Interviewer: Which surface of the target, ribosomal protein L7Ae from Lutispora thermophila, does this antibody Fv cover?

The target sequence is: MLGMAYKAGQVVTGEDTTRNAIRKNRVKLLIIAEDASDNTKKRFINSSVYYNVPYVICLTKIEMSRSLGQKIRSVAGIIDEGIAKYLMNLVENCV

The starting design is: VH: QVQLVQSGAEVKKPGSSVKVSCKVSGGSISLYPVNWVRQAPGQGLEWMGRILPIIDEINYAQKFQGRVTITADESTSTAYMELSSLRSEDTAVYYCARVDFAARTTIWGQGTMVTVSS VL: DIQMTQSPSSLSASVGDRVTITCQASQDVEDNLNWYQHKPGKAPNLLISDATSLGTGVPSRFSGSGSGTHFTFTISSLQPEDIATYYCQHIDKDGRTTFGQGTKLEIK

A model of the two together, with the target as the first chain:
């Protein structure tokens, strides 16, 4: 799901890349890993509130890395609004 | 639907403390900031502070630093705001508020009237 | 700290009038400026987010414009139920909130 969207250019990842995408209003949903550091969560949650970007805290860094092709990643930004809405409907199952 | 339900009105004497609760129903308290805002009679809306429970991050407005304590109990899905050393000018309606990204709005509690009188 | 200054502090208008309220930020806030309506006895109600975005279910007579430091809120045709105090709001990158001092709107 994330891996296919990533290869299609519909997902950004990496802290600096994702922060820049949020600032440029490209991100429609932000996914923050459950085991991201408190500093990472603080940074991205505050940015999401500032830029009015929906976010969820879901997946471990390992689960996210597997979905994105083996890089250890703390965040993923969904670019496509349709994919973001679909994923937001699924996050009822995330804690 | 996510709802914020606050504790009932209180009458307090100067010098005492008040603790207002804000229960989040229909959703988790941990993921989103819970803000506290008040309005004294004839005055504007005044931000007091916020808590983000998932990382235990708390920010207070400078005016209230030292008198306000904001906490959260994730097991009961309830946020609290405690204001100490009450004065008559602390008479106000106190609100909690939280973003709702799905509805593209902010959800507010119904407000808690706190009256400080001798 | 960022200060938000609203103009006017109060106004009276007739039903059907166009009403304009302004908000000035003490520094550049990009488009991070929201507009709230606050009626007596009710919780504040978000009308406009990010300077221009109409909230879900908010009547189209409400609109917002501006960016940077100067913002405008407009009611195109005032209705009796629009009696309220209106506030601009900014949330900074650390999650701190600032409200303008408010504009009390009355119907003549």
């Amino acid at each position: 799901m994330l891996g296919m969207a990533y290869k299609a250019g519909q997902v950004v990842t990496g802290e600096d890349t994702t922060r820049n995408a949020i600032r440029k209003n490209r991100v429609k949903l932000l996914i923050i890993a459950e085991d991201a550091s408190d500093n990472t969560k603080k940074r991205f949650i505050n940015s999401s509130v500032y830029y009015n970007v929906p976010y969820v805290i879901c997946l471990t860094k390992i689960e996210m890395s597997r979905s994105l092709g083996q890089k250890i990643r703390s965040v993923a930004g969904i670019i496509d609004e349709g994919i973001a809405k679909y994923l937001m409907n699924l996050v009822e199952n995330c804690v | 639907q996510v709802q914020l339900v606050q504790s009932g009105a209180e009458v307090k004497k100067p010098g005492s403390s008040v603790k207002v609760s804000c229960k989040v129903s229909g959703g988790s308290i941990s993921l989103y900031p819970v803000n506290w805002v008040r309005q004294a009679p004839g005055q504007g809306l005044e931000w007091m502070g916020r808590i983000l429970p998932i990382i235990d991050e708390i920010n207070y407005a400078q005016k209230f630093q030292g008198r306000v304590t904001i906490t959260a109990d994730e097991s009961t899905s309830t946020a609290y705001m405690e204001l100490s050393s009450l004065r008559s000018e602390d008479t106000a309606v106190y609100y909690c508020a939280r973003v709702d990204f799905a509805a593209r709005t902010t959800i507010w509690g119904q407000g808690t009237m706190v009256t400080v009188s001798s | 700290d960022i200060q938000m200054t609203q103009s006017p502090s109060s106004l009276s208008a007739s039903v059907g009038d166009r009403v304009t309220i302004t908000c000035q930020a003490s520094q550049d806030v990009e488009d991070n400026l929201n507009w709230y309506q606050h009626k007596p006895g009710k919780a504040p109600n978000l009308l406009i987010s990010d300077a221009t975005s109409l909230g879900t279910g908010v009547p189209s007579r409400f609109s917002g414009s501006g960016s940077g430091t100067h913002f405008t809120f407009t009611i195109s045709s005032l209705q009796p139920e629009d009696i309220a105090t209106y506030y601009c709001q900014h949330i900074d990158k650390d999650g701190r909130t600032t409200f303008g001092q408010g504009t009390k709107l009355e119907i003549k």

Designer: It covers a helix face running from D38 to Y50, the loop from N52 to P54, and the strand from Y55 to I57. Target residues carry no prefix, while H: and L: mark the binder's heavy and light chains, each numbered sequentially. All structures here, and all verdicts on binding, are computed rather than measured.

Interviewer: What does the first trial, H:I55V in CDR-H2, do?

Designer: Predicted affinity decreases sharply. The isoleucine rests against D38, K41 and K42, whereas the valine variant cannot be placed reliably on the target. Lysines have long hydrocarbon stems, and the shorter valine may cover them less well.

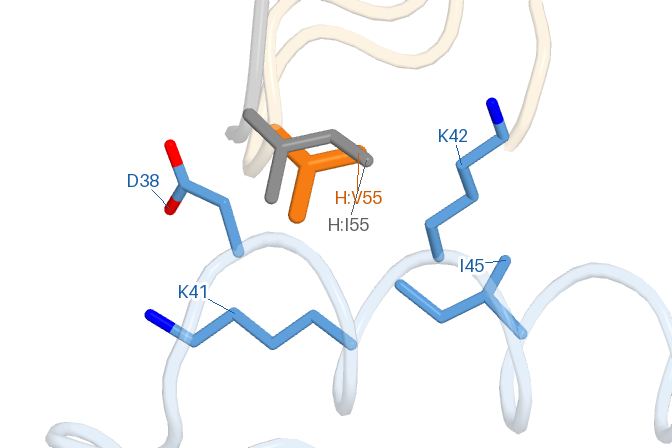
H:I55V is overlaid on the earlier pose near D38, K41 and K42, with the old side chain gray, the new one orange and target residues blue. Dashes in these pictures mark polar contacts in a single prediction; only those that persist from model to model count as bonds in the text.

Interviewer: How about H:F101Y/L:D92E/L:G95A, in CDR-H3 and CDR-L3?

Designer: It underperforms badly in silico. H:F101 lies along N52, V53, P54 and Y55, while L:D92 only grazes Y50 and L:G95 brushes N46. The variant has no dependable pose, and this trial cannot separate the three swaps.

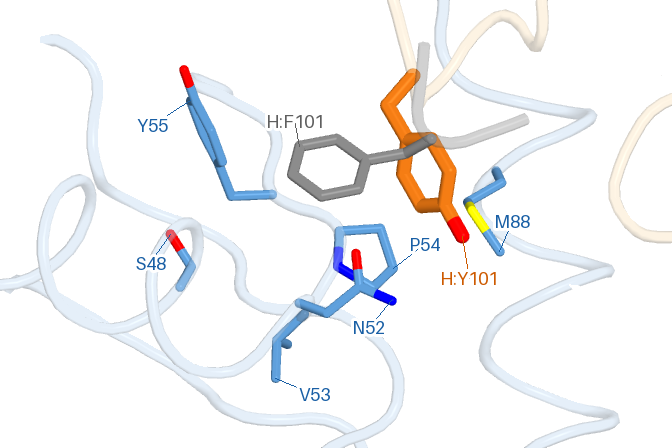
H:F101Y is shown with N52, V53, P54 and Y55.

Interviewer: And H:F101N?

Designer: The modelled interface deteriorates greatly, leaving the binder's placement uncertain. A small polar amide probably cannot replace the broad nonpolar ring against the target's loop.

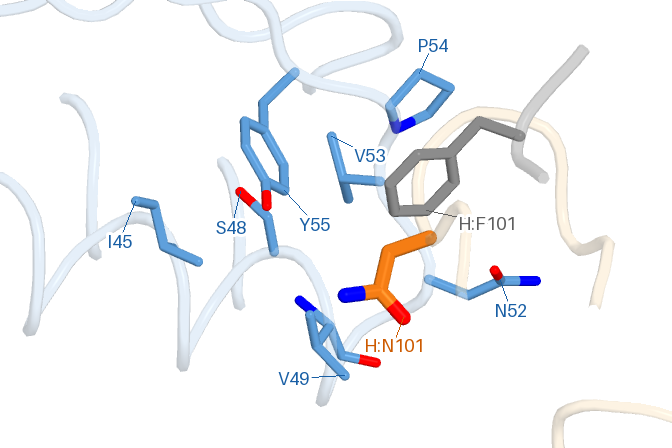
H:F101N is overlaid on the earlier pose beside N52 through Y55.

Interviewer: What happens with H:I55K?

Designer: There is a large decrease in predicted affinity. New contacts cannot be assigned, but a positive charge where isoleucine meets K41 and K42 may be repelled, despite the nearby D38.

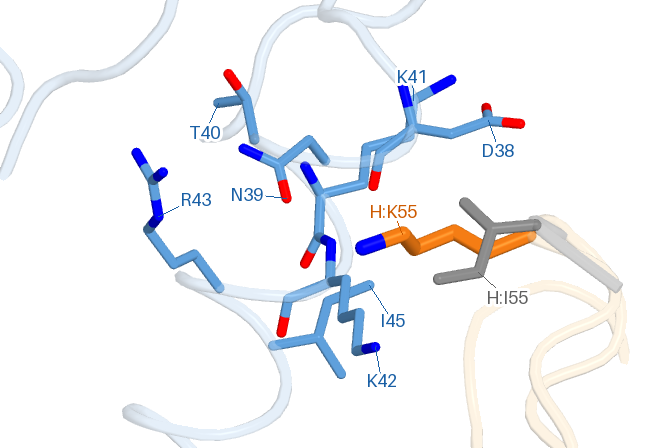
H:I55K is laid onto the earlier pose near D38, K41 and K42.

Interviewer: How does H:F101L fare?

Designer: It heavily underperforms the starting design in silico, with no convincing pose. Leucine keeps the nonpolar character, so the stretch around P54 seems to need phenylalanine's size or flat shape too.

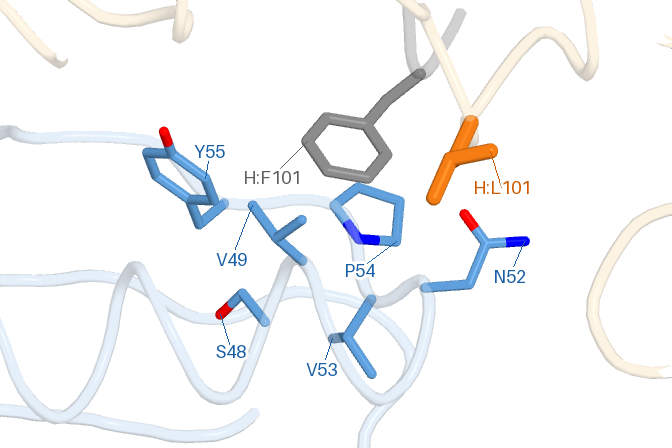
H:F101L appears on the earlier pose with N52 through Y55.

Interviewer: What about H:E57Y, in CDR-H2?

Designer: Predicted affinity decreases steeply. Glutamate lies against K42, whose charge it complements. The tyrosine variant's position is unresolved, but trading that acid for a bulky neutral ring is a plausible cost.

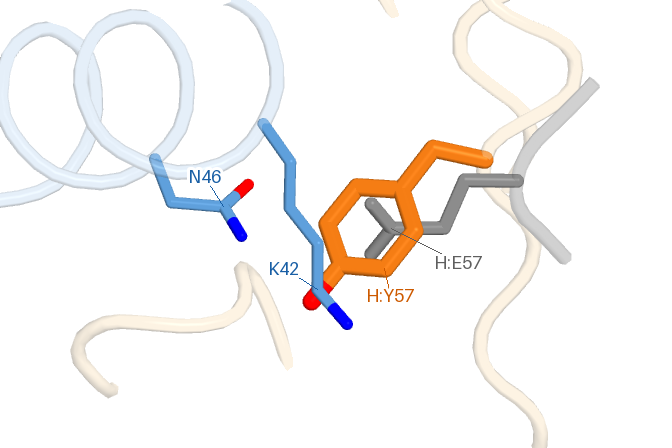
H:E57Y is overlaid on the earlier pose beside K42 and N46.

Interviewer: And H:F101G?

Designer: The modelled interface deteriorates severely, and no trustworthy pose emerges. Glycine leaves no side chain to cover N52 through Y55, and it may also loosen CDR-H3.

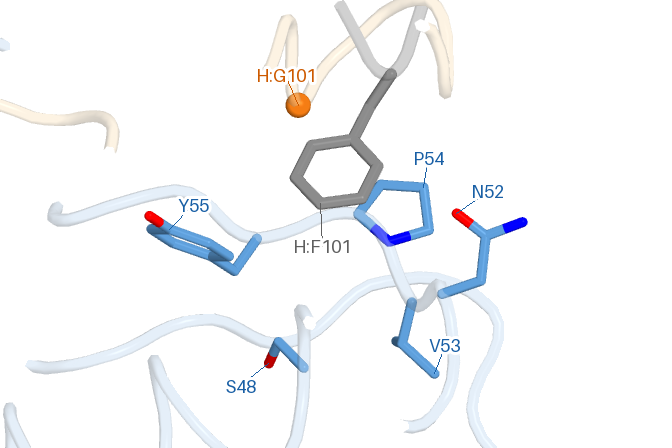
H:F101G is laid onto the earlier pose near N52 through Y55.

Interviewer: What does L:N32L do in CDR-L1?

Designer: It underperforms in silico, though less drastically than the preceding swaps. Asparagine touches Y50 and hydrogen-bonds to its backbone. Leucine's side chain cannot make that bond, which may explain the loss, although its placement is uncertain.

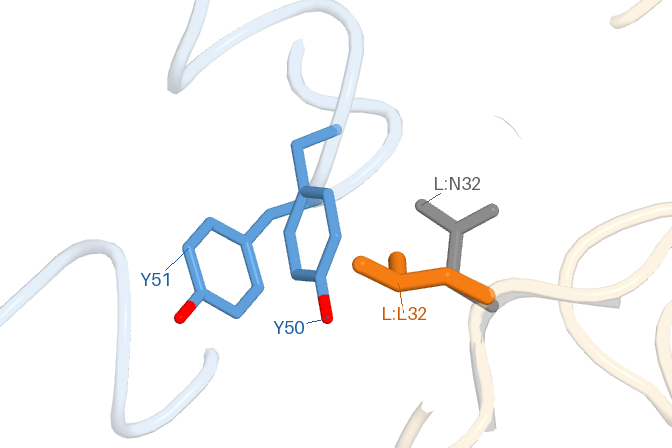
L:N32L appears on the earlier pose with Y50 and Y51.

Interviewer: How does H:E57D/L:V29I/L:D94E compare?

Designer: Predicted affinity decreases greatly. Beforehand, H:E57 meets K42, while L:V29 in CDR-L1 skims Y50 and L:D94 in CDR-L3 skims N46. Afterwards, no arrangement is reliable. Aspartate keeps the charge with less reach, which could matter, but either light-chain swap could also be responsible.

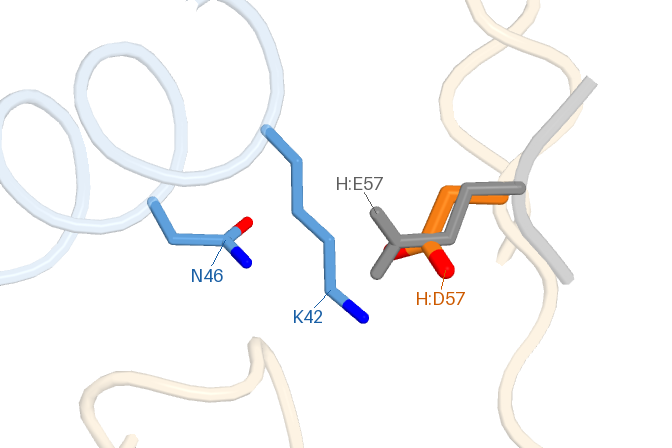
H:E57D is overlaid on the earlier pose near K42 and N46.

Interviewer: What about L:I91P, in CDR-L3?

Designer: The modelled interface deteriorates markedly. Isoleucine touches V49, and the proline variant has no settled pose. Proline restricts the backbone and removes its amide hydrogen, so the cost may lie in the loop's shape.

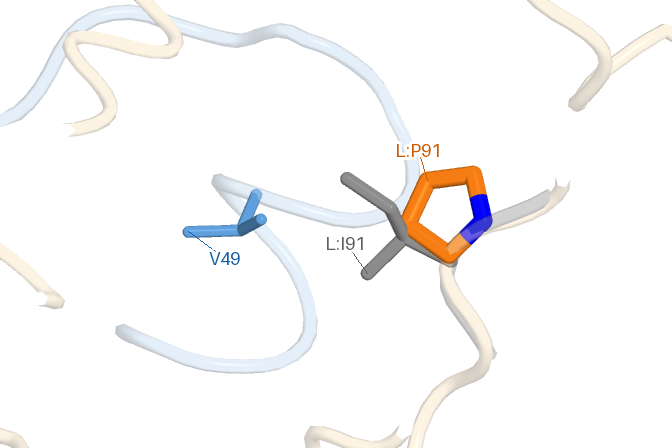
L:I91P is laid onto the earlier pose beside V49.

Interviewer: And H:F101Y by itself?

Designer: It underperforms by a wide margin in silico, so this swap is damaging even without its earlier companions. There is no dependable pose to inspect, but the site along N52 through Y55 may have no room or partner for an added hydroxyl.

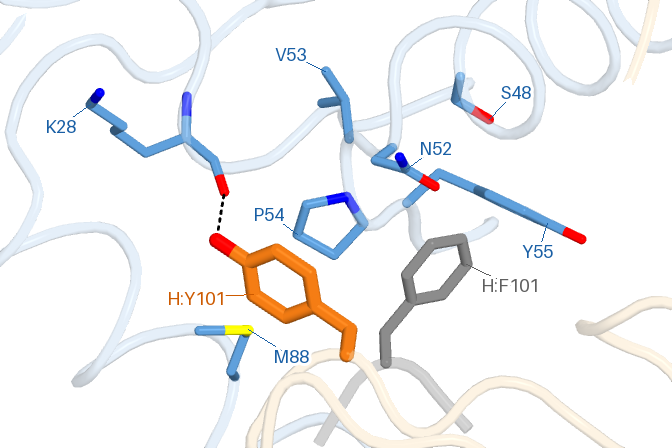
H:F101Y is shown with S48, N52 through Y55, and M88.

Interviewer: What comes of H:R50G, in CDR-H2?

Designer: Predicted affinity decreases substantially. Arginine hydrogen-bonds to N46, and with glycine the binder's placement becomes unclear. Besides losing that bond, removing so large a side chain may leave neighbouring loops less supported.

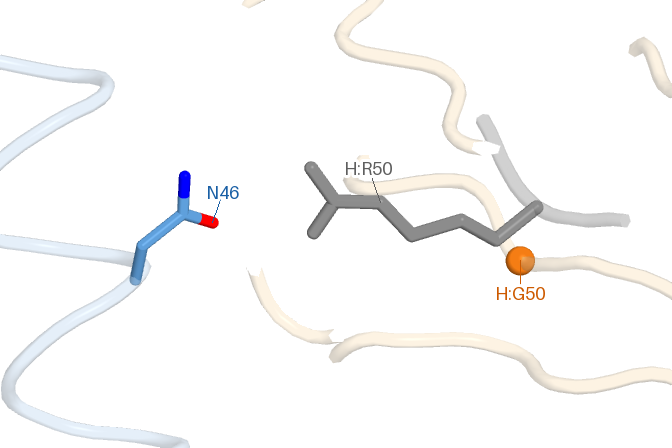
H:R50G is shown beside N46.

Interviewer: How does H:E57L do?

Designer: The modelled interface deteriorates sharply, with no credible pose. Leucine offers K42 hydrocarbon but no opposite charge. Taken with the tyrosine and aspartate variants, this suggests that both charge and reach matter, though aspartate is not tested alone.

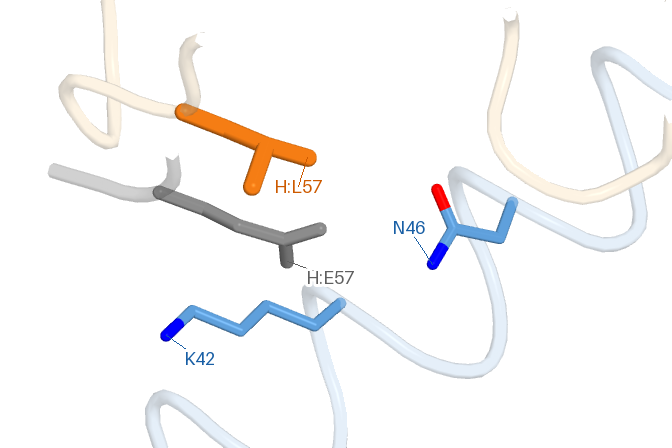
H:E57L is shown with K42 and N46.

Interviewer: And L:V29F?

Designer: Predicted affinity is essentially unchanged, so the starting design remains the current lead. Valine only brushes Y50, and phenylalanine makes no lasting target contact. The contact between L:I91 and V49 also disappears, hinting that it is dispensable.

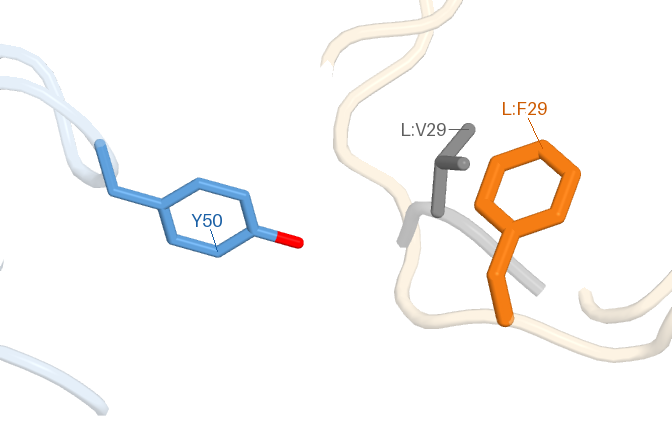
L:V29F is shown beside Y50.

Interviewer: What does H:R104G do in CDR-H3?

Designer: It outperforms the starting design in silico and becomes the current lead. Neither arginine nor glycine steadily touches the target, and L:I91 loses its contact with V49, so the contacts do not explain the gain.

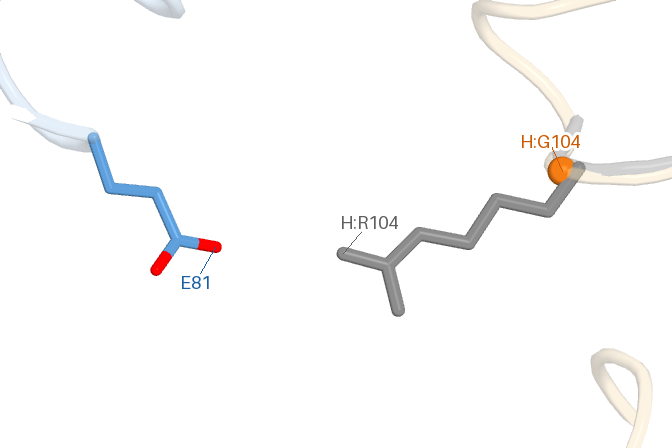
H:R104G is shown with E81.

Interviewer: On that background, what about H:I54E/L:N32H/L:G95L?

Designer: The modelled interface improves, and all three swaps join the current lead. In CDR-H2, H:I54 touches I57. Glutamate keeps that contact, adds I45 and K41, and forms a salt bridge with the lysine. L:H32 retains the hydrogen bond to the Y50 backbone, as histidine can and leucine cannot, and its ring meets both Y50 and Y51. L:G95 has no persistent contact in the preceding lead, whereas leucine reaches N46 and V49.

Meanwhile, H:R50 loses its bond to N46, and L:E30 loses both its bond and its packing with Y50. The new contacts presumably outweigh those losses, but no single swap can take the credit.

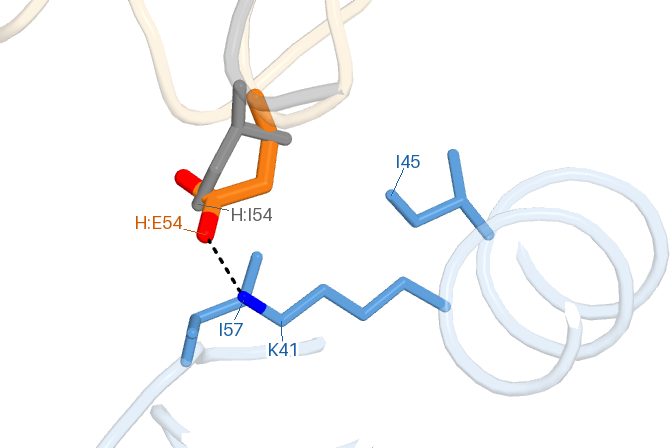
H:I54E is shown with K41, I45 and I57.

Interviewer: How does H:L31T, in CDR-H1, fare?

Designer: Predicted affinity increases over the current lead, and the swap is kept. Leucine lies against Y55, V56 and I57, with a backbone hydrogen bond to Y55. Threonine preserves all of this except the V56 contact. A smaller, more polar residue may suit this spot, but the contacts alone do not show why.

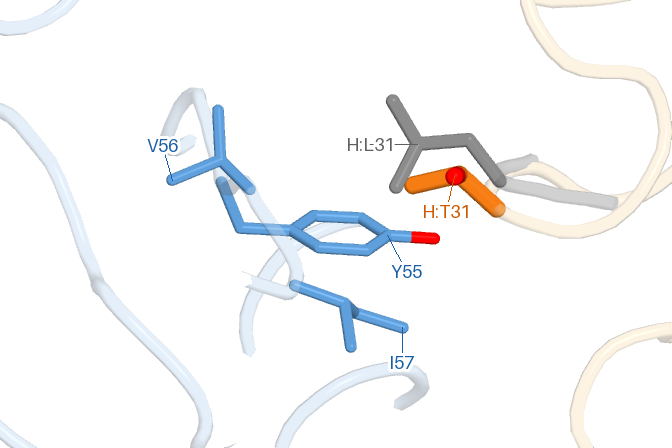
H:L31T is shown with Y55, V56 and I57.

Interviewer: Which design is best overall?

Designer: The one carrying H:L31T/H:I54E/H:R104G/L:N32H/L:G95L, which far outperforms the start in silico and has a confidently predicted interface.

Its sequence is: VH: QVQLVQSGAEVKKPGSSVKVSCKVSGGSISTYPVNWVRQAPGQGLEWMGRILPEIDEINYAQKFQGRVTITADESTSTAYMELSSLRSEDTAVYYCARVDFAAGTTIWGQGTMVTVSS VL: DIQMTQSPSSLSASVGDRVTITCQASQDVEDHLNWYQHKPGKAPNLLISDATSLGTGVPSRFSGSGSGTHFTFTISSLQPEDIATYYCQHIDKDLRTTFGQGTKLEIK

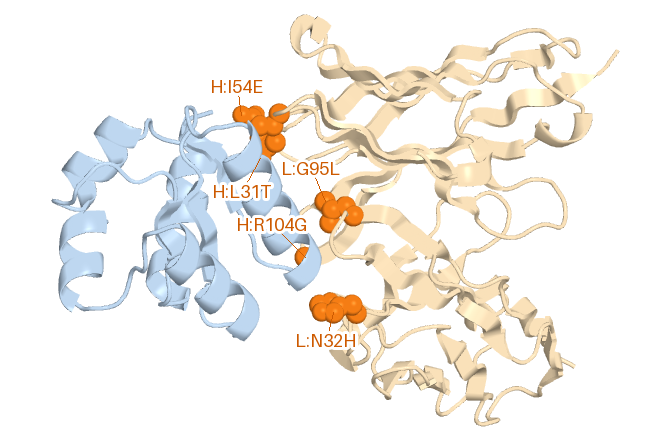
The final complex shows the target in pale blue and the binder in pale orange, with side chains that differ from the start as orange spheres.

Interviewer: What does this target want from a binder?

Designer: Around the helix lysines, the predictions favor long acidic side chains flanking a nonpolar one. In the final model, H:E54 and H:E57 form salt bridges with K41 and K42 respectively, H:I55 covers both lysines, and H:L52 meets I45. Farther along, H:P33 and L:L95 give V49 nonpolar partners, L:K93 lies against Y50, and L:H32 combines ring packing with a bond to the target's backbone.

Against the loop, they favor phenylalanine at H:101 over every replacement tried. At the strand, they favor the compact H:T31, which hydrogen-bonds to Y55, as does H:Y32. They also prefer glycine to arginine at H:104, for reasons that remain unclear.

To preserve predicted affinity, avoid shrinking the H:F101 side chain or adding a hydroxyl to it, shortening H:I55 or making it positive, and removing the charge of H:E57. The predictions also disfavor leucine at L:32, glycine at H:50 and proline at L:91.